The target was a DUF2141 domain-containing protein from Prevotellaceae.

Target sequence: MKKIMLSATLLMLFSCATFAQNLEITISGIRNSKGKILLMIESDNLKTPNKYMSEITGKSCNFVLNNIQEGTYKISAFHDENGNYEIDKDEKGIPTEGFILKTIKINKTDLVSKKDTKIDTKLFYPKTAE

Starting binder sequence: EELKEKEKDDKKALSLLYKAQSYLENSEDNSEKYKKLKKIAEKYSKLAKKSPGPEAAFYSLKLMRDFSDVIEEEQ

In silico complex, binder last:
């Protein structure tokens, strides 16, 4: 009896250690330093969307969402090159600037690694800058 | 392999946005998808117009996301 209870205690400690910490998102493939990167993360685990805006100092930007849980996360971003705070679109409604529409699922096994979940996602530019 | 998966994701996102725009241009059908997309466009267009810069940008981003989701949820 007592040996079984000790084993259950160890399993509980292991389970607590598997609860994930952070989601690190790298937005890469930034074609120029003009404007800003805007990122929005949505999930049923978040009461409101997490919103980020970053200056551009290189070809990538990093963002961190702390204390993540398992679930589905919708990652939406765009490169606002001209700084007008709009997703500029062509006559067919397609963004002319870089964007990301990605959905990932984080499950408990992803959290067991004791490493933050890291996602690298590249901006897609449907049109050339010129 | 992972690069090929990312390329598929980008093409899928582009296709979903083209399809959403196509539904909006074919309003004569008055389809359920047209009605959903129209409501989304009106909602976020109005919110963005009333909002200062950074907030307006996030409403535009939400619009793009919701268009994609409506198209992707087909049966």
């Amino acid at each position: 009896m007592k040996k079984i209870m000790l084993s259950a205690t160890l399993l509980m400690l292991f389970s607590c250690a598997t609860f994930a910490q952070n989601l690190e998102i790298t937005i890469s493939g930034i074609r120029n330093s003009k404007g800003k990167i805007l990122l929005m993360i949505e999930s049923d685990n978040l009461k409101t969307p997490n919103k980020y805006m970053s200056e551009i100092t290189g070809k990538s930007c990093n963002f961190v969402l702390n204390n993540i849980q398992e679930g589905t996360y919708k990652i939406s971003a765009f490169h606002d090159e001209n700084g007008n705070y709009e997703i500029d679109k062509d006559e067919k409604g397609i963004p002319t600037e870089g964007f990301i529409l990605k959905t990932i699922k984080i499950n408990k096994t992803d959290l067991v690694s004791k490493k933050d979940t890291k996602i690298d996602t590249k901006l897609f530019y449907p049109k050339t800058a010129e | 392999e992972e690069l090929k998966e990312k390329e598929k994701d980008d093409k899928k996102a582009l296709s979903l946005l083209y399809k959403a725009q196509s539904y909006l241009e074919n309003s004569e059908d008055n389809s359920e998808k047209y009605k959903k997309l129209k409501k989304i466009a009106e909602k976020y267009s109005k919110l963005a117009k009333k909002s200062p810069g950074p907030e307006a940008a996030f409403y535009s981003l939400k619009l793009m996301r919701d268009f994609s989701d409506v198209i992707e949820e087909e049966q």

All structures and outcomes here were predicted computationally, and none has been tested by experiment.

## Round 1: Positions 57 and 65

Ala57Asp and Arg65Lys altered the binder's third helix. Ala57 had rested against target Phe78 and Tyr85, sharing a backbone hydrogen bond with the latter. Arg65 had lain along target Lys74 and Leu101 and hydrogen-bonded to Ser76, Thr103 and the backbones of Ile75 and Lys102.

In this model, the pair appeared to leave the binder far worse at binding, and no reliable complex emerged. Aspartate may have been ill suited to an aromatic niche, and lysine's single amino group probably could not replace arginine's branched array of hydrogen-bond donors.

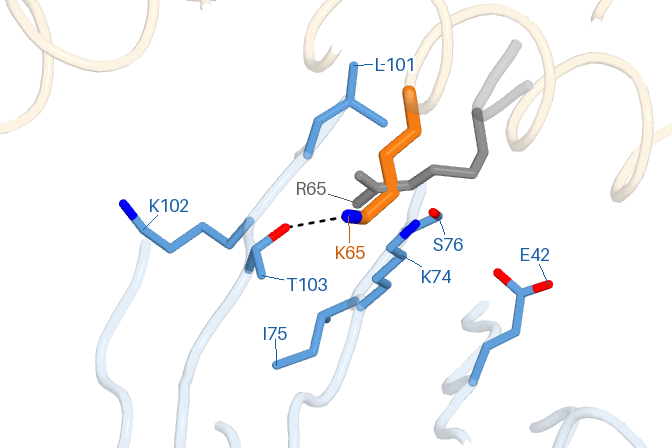
Arg65Lys near target Ile75, Ser76, Lys102 and Thr103, with the old side chain in gray, the new one in orange and target residues in blue. These views use one predicted model apiece and draw its polar contacts as dashes; some don't hold up in repeat predictions, and the text doesn't count them.

## Round 2: Positions 6 and 54

The substitutions were Lys6Ala and Pro54Ile. Lys6, in the first helix, had made no lasting target contact, while Pro54, in the third, had touched target Met53 and Tyr85.

The new form was predicted to perform on a par with the running best, still the starting design, and was not kept. Ile54 touched only target Met53, and binder Arg65 lost its hydrogen bond to target Thr103. Neither lost contact seemed essential.

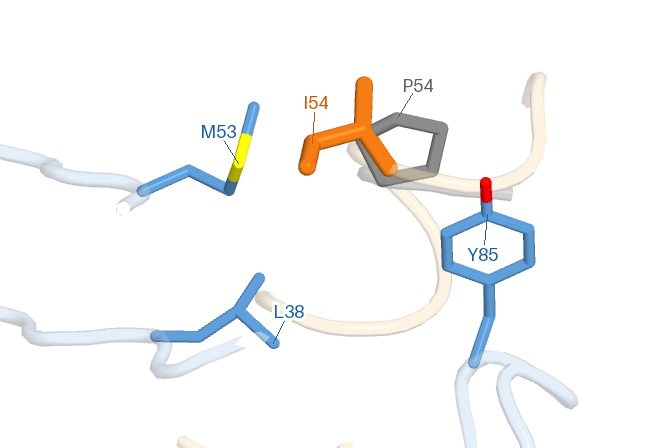
Pro54Ile beside target Leu38, Met53 and Tyr85.

## Round 3: Positions 14 and 64

Leu14Trp and Met64Ile changed one hydrophobic residue on each binding helix. Leu14 had met target Ile94 and Phe124, and Met64 had reached target Ile87, Phe99 and Leu101.

With these in the binder, predicted affinity fell sharply. Trp14 lay against target Phe124 and Pro126, while Ile64 retained only Leu101. Short, β-branched isoleucine probably lacked methionine's reach, although tryptophan's bulk could also have been responsible.

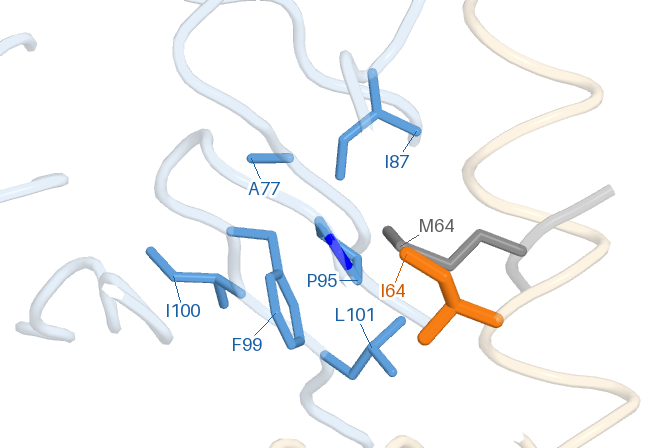
Met64Ile among target Ile87, Phe99 and Leu101.

## Round 4: Positions 17 and 64

Met64Ile was next paired with Leu17Ala. Leu17, in the first helix, had covered target Pro95, Phe99 and Leu101, sharing the last two with Met64.

The variant was expected to associate far less readily than the running best. The binder shifted on the target, Ala17 made no stable contact, and Ile64 touched target Pro95 and Leu101. Shortening two side chains over one hydrophobic patch likely left it underfilled.

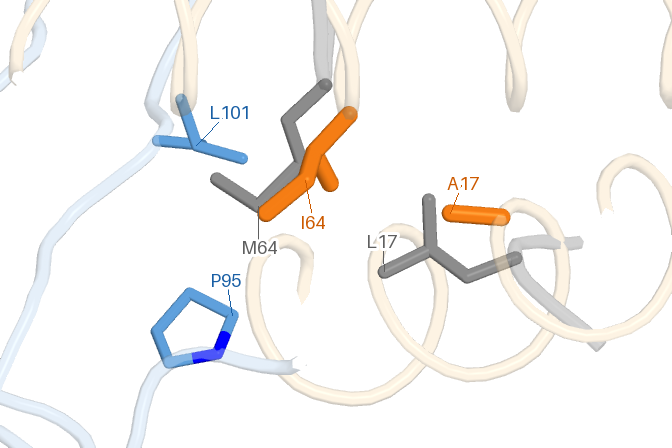
Met64Ile and Leu17Ala near target Pro95 and Leu101, with the old binder superimposed on the new pose.

## Round 5: Positions 4 and 18

This round combined Lys4Ser and Tyr18Lys. Lys4 sat in a loop with no persistent target contact, and Tyr18, in the first helix, had leaned on target Lys92 and Ile94.

In the model, the pair appeared to improve binding, and both substitutions were carried forward in a new running best. Ser4 stayed clear of the target, and Lys18 touched only Ile94. Binder Ser60 gained a contact with target Glu86 and a hydrogen bond to the Ile87 backbone. A better fit along that loop may have helped, but neither substitution could be credited alone.

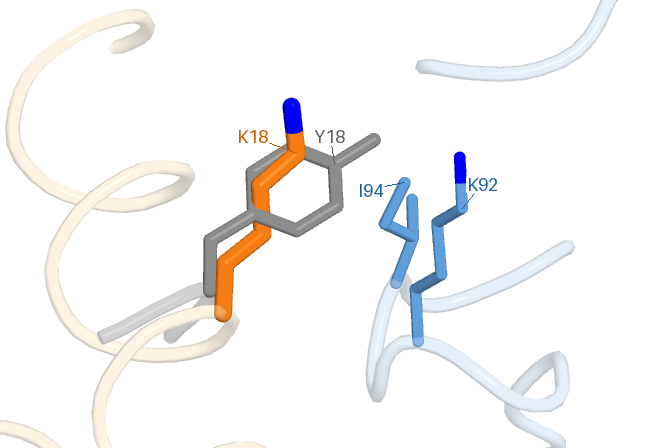
Tyr18Lys beside target Lys92 and Ile94.

## Round 6: Positions 13 and 58

Ala13Phe and Phe58Glu followed. Ala13, in the first helix, had faced target Phe99 and Leu101, and Phe58, in the third, had rested on target Leu38, Lys51 and Tyr52.

This form was predicted to perform worse than the running best. Glu58 touched target Met40 and formed a salt bridge with Lys51, but left Leu38 and Tyr52. Phe13 kept alanine's partners, while binder Leu17 lost both of them. The added ring may have crowded its neighbor, and an exposed ion pair may have poorly repaid the lost aromatic packing.

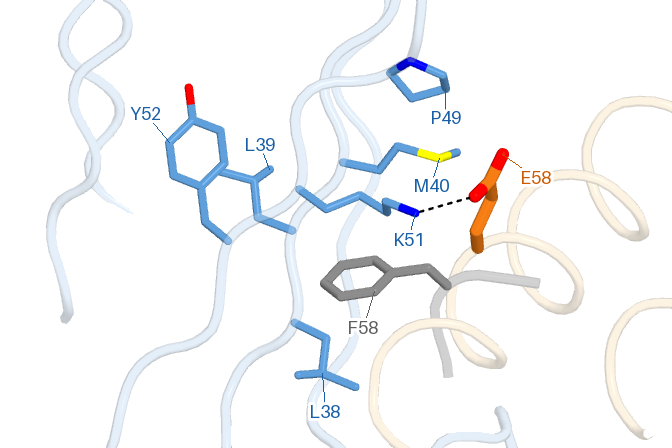
Phe58Glu near target Leu38, Met40, Lys51 and Tyr52.

## Round 7: Positions 10 and 61

Asp10Tyr and Leu61Phe introduced two aromatic rings. Asp10, in the first helix, had touched target Phe124. Leu61, in the third, had been surrounded by target Leu38, Met40, Ser76, Ala77, Phe78 and Ile87.

Once both were introduced, predicted affinity dropped steeply, and the model could not place the binder with confidence. The pocket around position 61 plausibly had no room for a ring, though Tyr10 may have contributed.

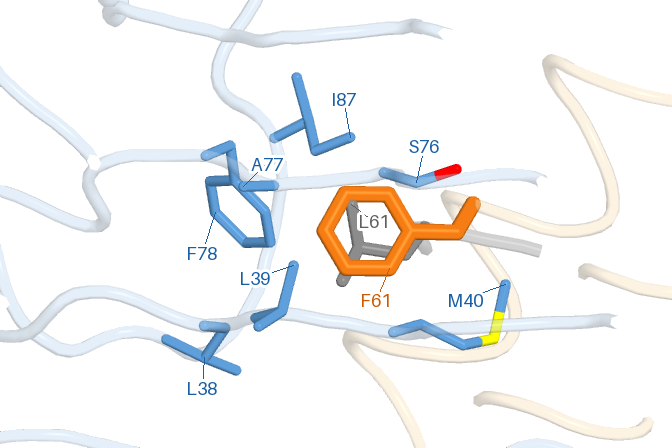
Leu61Phe among target Leu38, Met40, Ser76, Ala77, Phe78 and Ile87.

## Round 8: Positions 9 and 57

The next substitutions were Asp9Glu and Ala57Gly. Asp9, in the first helix, had formed a salt bridge with target Lys102. In the running best, Ala57 touched target Leu38, Phe78 and Tyr85 and hydrogen-bonded to the Tyr85 backbone.

The variant was expected to associate more readily, and it became the running best with both substitutions. The longer Glu9 kept the salt bridge and also lay against target Lys102. Gly57 gave up alanine's packing but kept the backbone hydrogen bond, and binder Leu61 gained target Leu39. Removing a methyl group may have let the helix settle closer, although Glu9 could equally have supplied the gain.

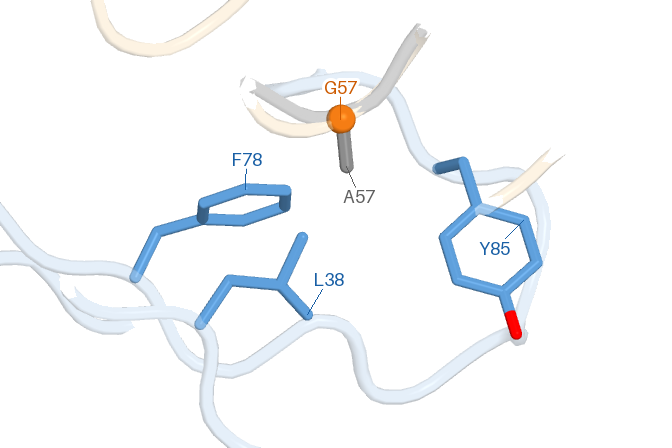
Ala57Gly beside target Leu38, Phe78 and Tyr85.

## Round 9: Positions 14 and 25

Leu14Val was combined with Glu25Arg. Leu14 now spanned target Ile94, Phe99, Phe124 and Pro126, whereas Glu25, further along the first helix, only grazed target Glu91.

In this model, the pair appeared to leave binding no better or worse, and it was not adopted. Val14 retained target Ile94 and Phe124, which seemed to suffice. Arg25 still only brushed target Glu91, probably too loosely for the charge reversal to matter.

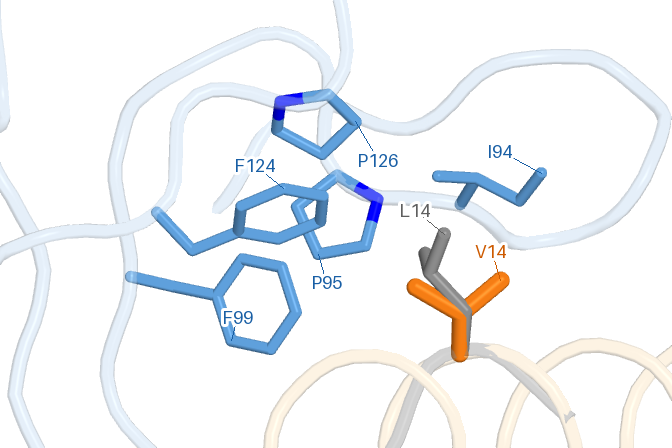
Leu14Val near target Ile94, Phe99, Phe124 and Pro126.

## Round 10: Positions 10 and 14

Asp10Thr and Leu14Tyr replaced two residues, one helical turn apart, that had both touched target Phe124.

Against the target, this form was predicted to perform far worse than the running best. Thr10 and Tyr14 kept their predecessors' partners, so their own contacts did not explain the decline. Nearby, binder Lys6 lost a hydrogen bond it had acquired to the target Lys122 backbone, and binder Ala13 lost target Phe99, hinting at a less favorable seating of the first helix.

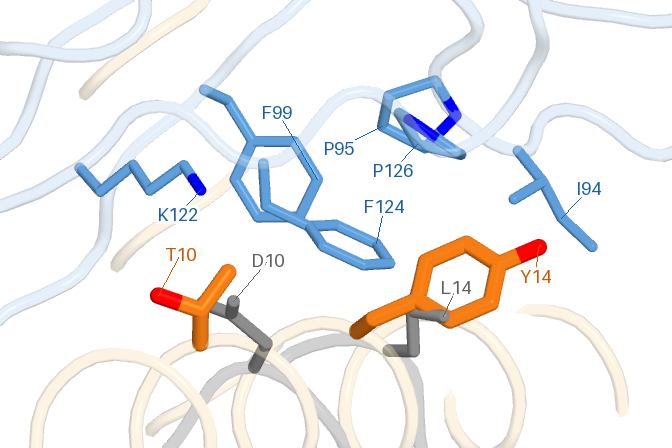
Leu14Tyr and Asp10Thr near target Ile94, Phe99, Lys122, Phe124 and Pro126.

## Round 11: Positions 10 and 62

Asp10Thr, beside target Phe124, was tried with Lys62Ala. Lys62, in the third helix, had lain across target Met40 and formed a salt bridge with Glu42.

With this pair in place, predicted affinity fell. Ala62 lost the salt bridge and scarcely reached target Met40. Thr10 still touched target Phe124, but the hydrogen bond from binder Lys6 to target Lys122 disappeared again. Either loss could have accounted for the result.

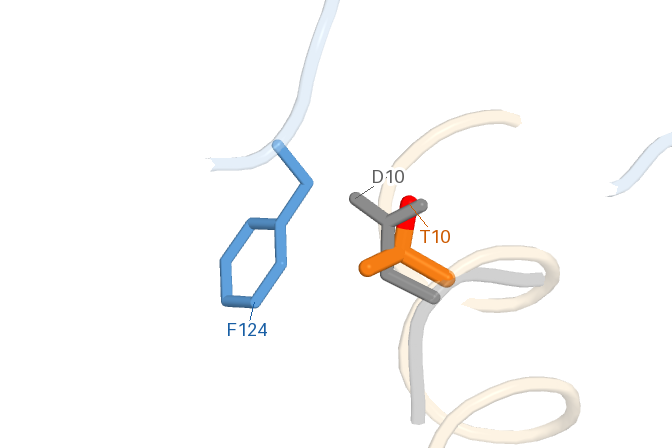
Asp10Thr beside target Phe124.

## Round 12: Positions 10 and 65

Here Asp10Thr accompanied Arg65Lys. Asp10 had met target Phe124, and Arg65 had linked target Ile75, Ser76, Lys102 and Thr103 through hydrogen bonds.

The variant was expected to associate much less readily than the running best. Thr10 stayed on target Phe124, and Lys65 still touched Lys74 and Leu101, but all of arginine's hydrogen bonds vanished. Together with round 1, this suggested that the site needed the guanidinium group and that positive charge alone was insufficient.

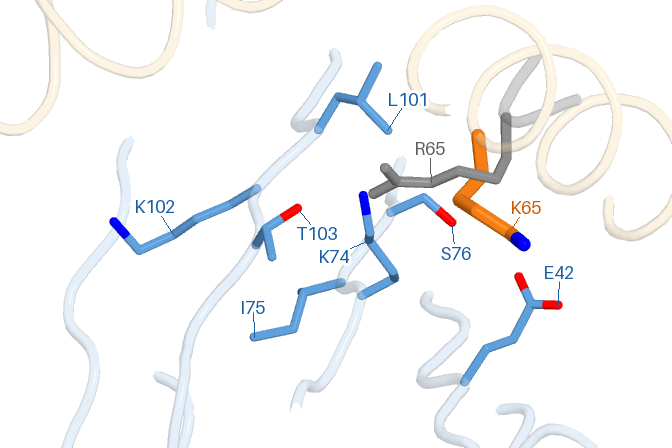
Arg65Lys among target Lys74, Ile75, Ser76, Leu101, Lys102 and Thr103.

## Round 13: Positions 14 and 58

Leu14Tyr returned alongside Phe58Tyr. Leu14 had occupied the patch around target Phe124, and Phe58 had covered target Leu38, Lys51 and Tyr52.

In the model, binding appeared essentially unchanged, and the running best stood. Tyr58 preserved phenylalanine's contacts and added a hydrogen bond to the target Tyr52 backbone, while Tyr14 kept all of leucine's partners except Phe99. Tyrosine thus seemed tolerable at position 14, casting suspicion on Thr10 in round 10, unless Tyr58 was offsetting a cost.

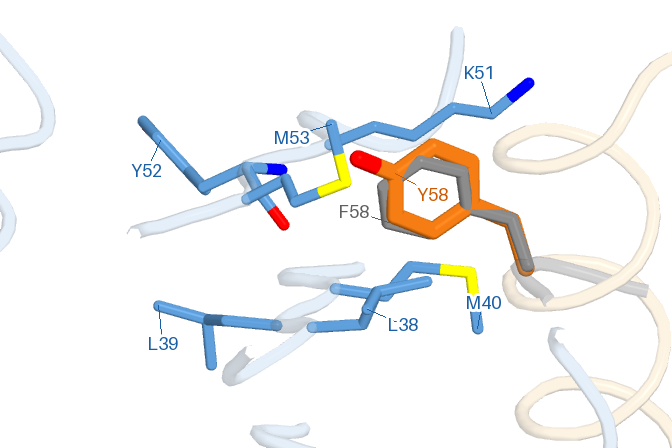
Phe58Tyr near target Leu38, Lys51 and Tyr52.

## Round 14: Positions 9 and 10

Glu9Asp and Asp10Ser shortened adjacent residues. Glu9 had packed and paired its charge with target Lys102, and Asp10 had touched target Phe124.

This form was predicted to perform worse than the running best. Asp9 kept the salt bridge without the packing, and Ser10 still met target Phe124. Binder Lys6 again lost its hydrogen bond, and binder Leu14 left target Ile94 and Pro126. The first helix seemed to have loosened, through either substitution or both.

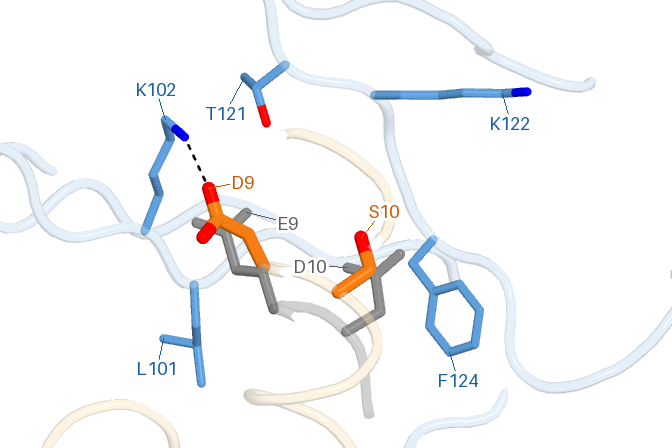
Glu9Asp and Asp10Ser near target Lys102, Lys122 and Phe124.

## Round 15: Positions 10 and 64

Asp10Thr was paired with Met64Leu. Asp10 had touched only target Phe124, while Met64 had bridged target Ile87, Phe99 and Leu101.

When these entered the binder, predicted affinity declined. Thr10 added contacts with target Phe99 and Ile100 and a hydrogen bond to the Leu101 backbone, yet binder Lys6 let go of target Lys122. Leu64 exchanged target Leu101 for Pro95. The new contacts apparently did not make up for those displaced.

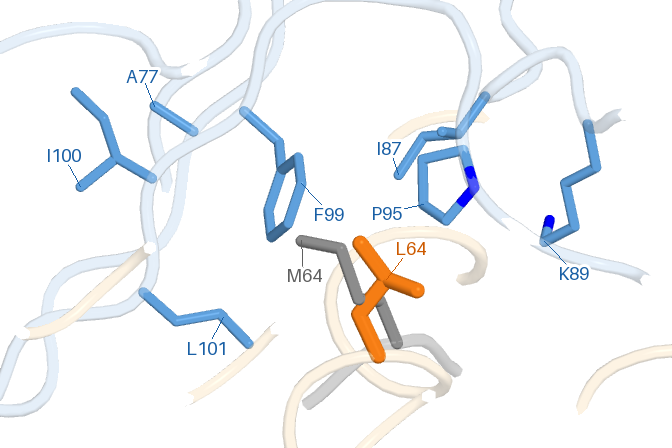
Met64Leu among target Ile87, Pro95, Phe99 and Leu101.

## Round 16: Positions 56 and 57

Ala56Leu and Gly57Glu enlarged neighbors in the third helix. Ala56 had only skimmed target Tyr85, whereas Gly57 had hydrogen-bonded to its backbone.

The variant was expected to associate far less readily than the running best. Leu56 remained marginal. Glu57 touched target Met53 and Tyr85 but lost the backbone hydrogen bond, and binder Leu61 lost target Ile87. As may have happened with aspartate in round 1, a larger, charged side chain probably prevented close approach.

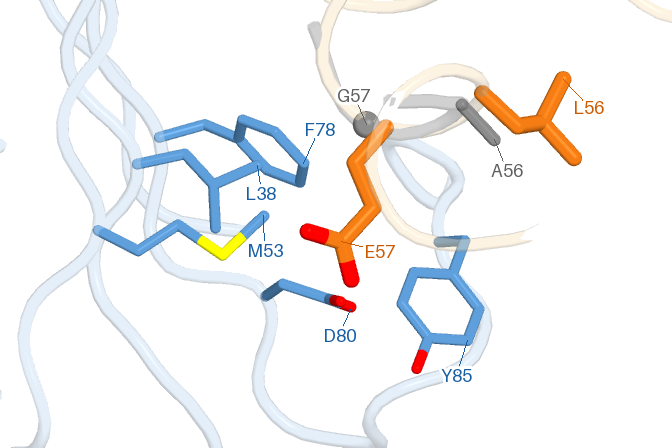
Gly57Glu and Ala56Leu near target Met53, Phe78 and Tyr85.

## Round 17: Positions 14 and 64

Leu14Gly and Met64Tyr removed one side chain and enlarged another. Leu14 had covered target Ile94, Phe99, Phe124 and Pro126, and Met64 had contacted target Ile87, Phe99 and Leu101.

In this model, the pair appeared to leave the binder much worse at binding. Gly14 made only glancing contact. Tyr64 touched target Ile87 and Pro95 and hydrogen-bonded to the Gly93 backbone, but abandoned Phe99 and Leu101. Binder Ser60 also lost its hold on target Glu86 and Ile87. Poorer hydrophobic coverage was a likely cause, perhaps compounded by glycine destabilizing the first helix.

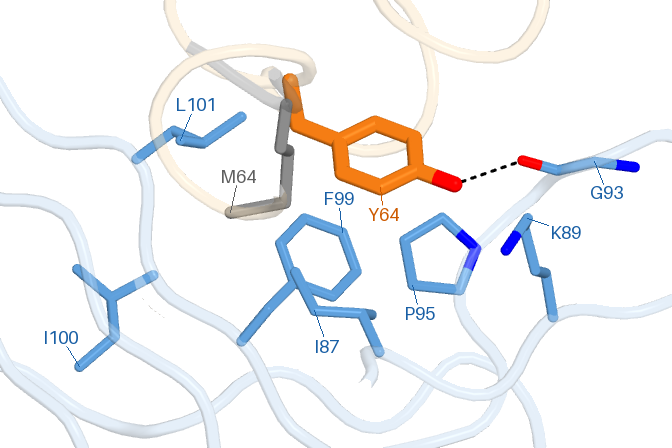
Met64Tyr among target Ile87, Gly93, Pro95, Phe99 and Leu101.

## The final design

The best design overall came from round 8 and carried Lys4Ser, Asp9Glu, Tyr18Lys and Ala57Gly. It was predicted to bind far better than the starting design, through a confidently modelled interface.

Final binder sequence: EELSEKEKEDKKALSLLKKAQSYLENSEDNSEKYKKLKKIAEKYSKLAKKSPGPEAGFYSLKLMRDFSDVIEEEQ

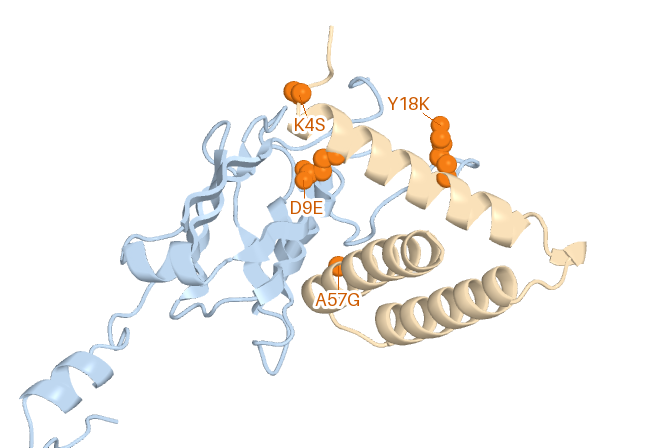
The final complex, with the target in pale blue, the binder in pale orange and side chains that differ from the start as orange spheres.

## What the target favored

Because substitutions came in pairs, preferences at single positions remained inferences. On the binder's third helix, the predictions favored Leu61 in the pocket around target Leu38, Met40 and Phe78, flexible Met64 across target Ile87, Phe99 and Leu101, and Arg65 with its network of hydrogen bonds. They also favored a minimal residue at 57, with glycine in the best design, an aromatic ring at 58, and Lys62 opposite target Glu42.

On the first helix, they favored small Ala13 and hydrophobic Leu17 over target Phe99 and Leu101, Glu9 against target Lys102, and Lys18 beside target Ile94. Position 14 accepted leucine, valine or, in one pairing, tyrosine. Asp10 seemed worth keeping despite its modest direct contact, since every variant that replaced it fared worse.

The predictions argued against acidic residues at binder positions 57 and 58, added bulk at 13 and 61, stripping the side chain at 14 or 17, branched or aromatic replacements for Met64, and lysine in place of Arg65.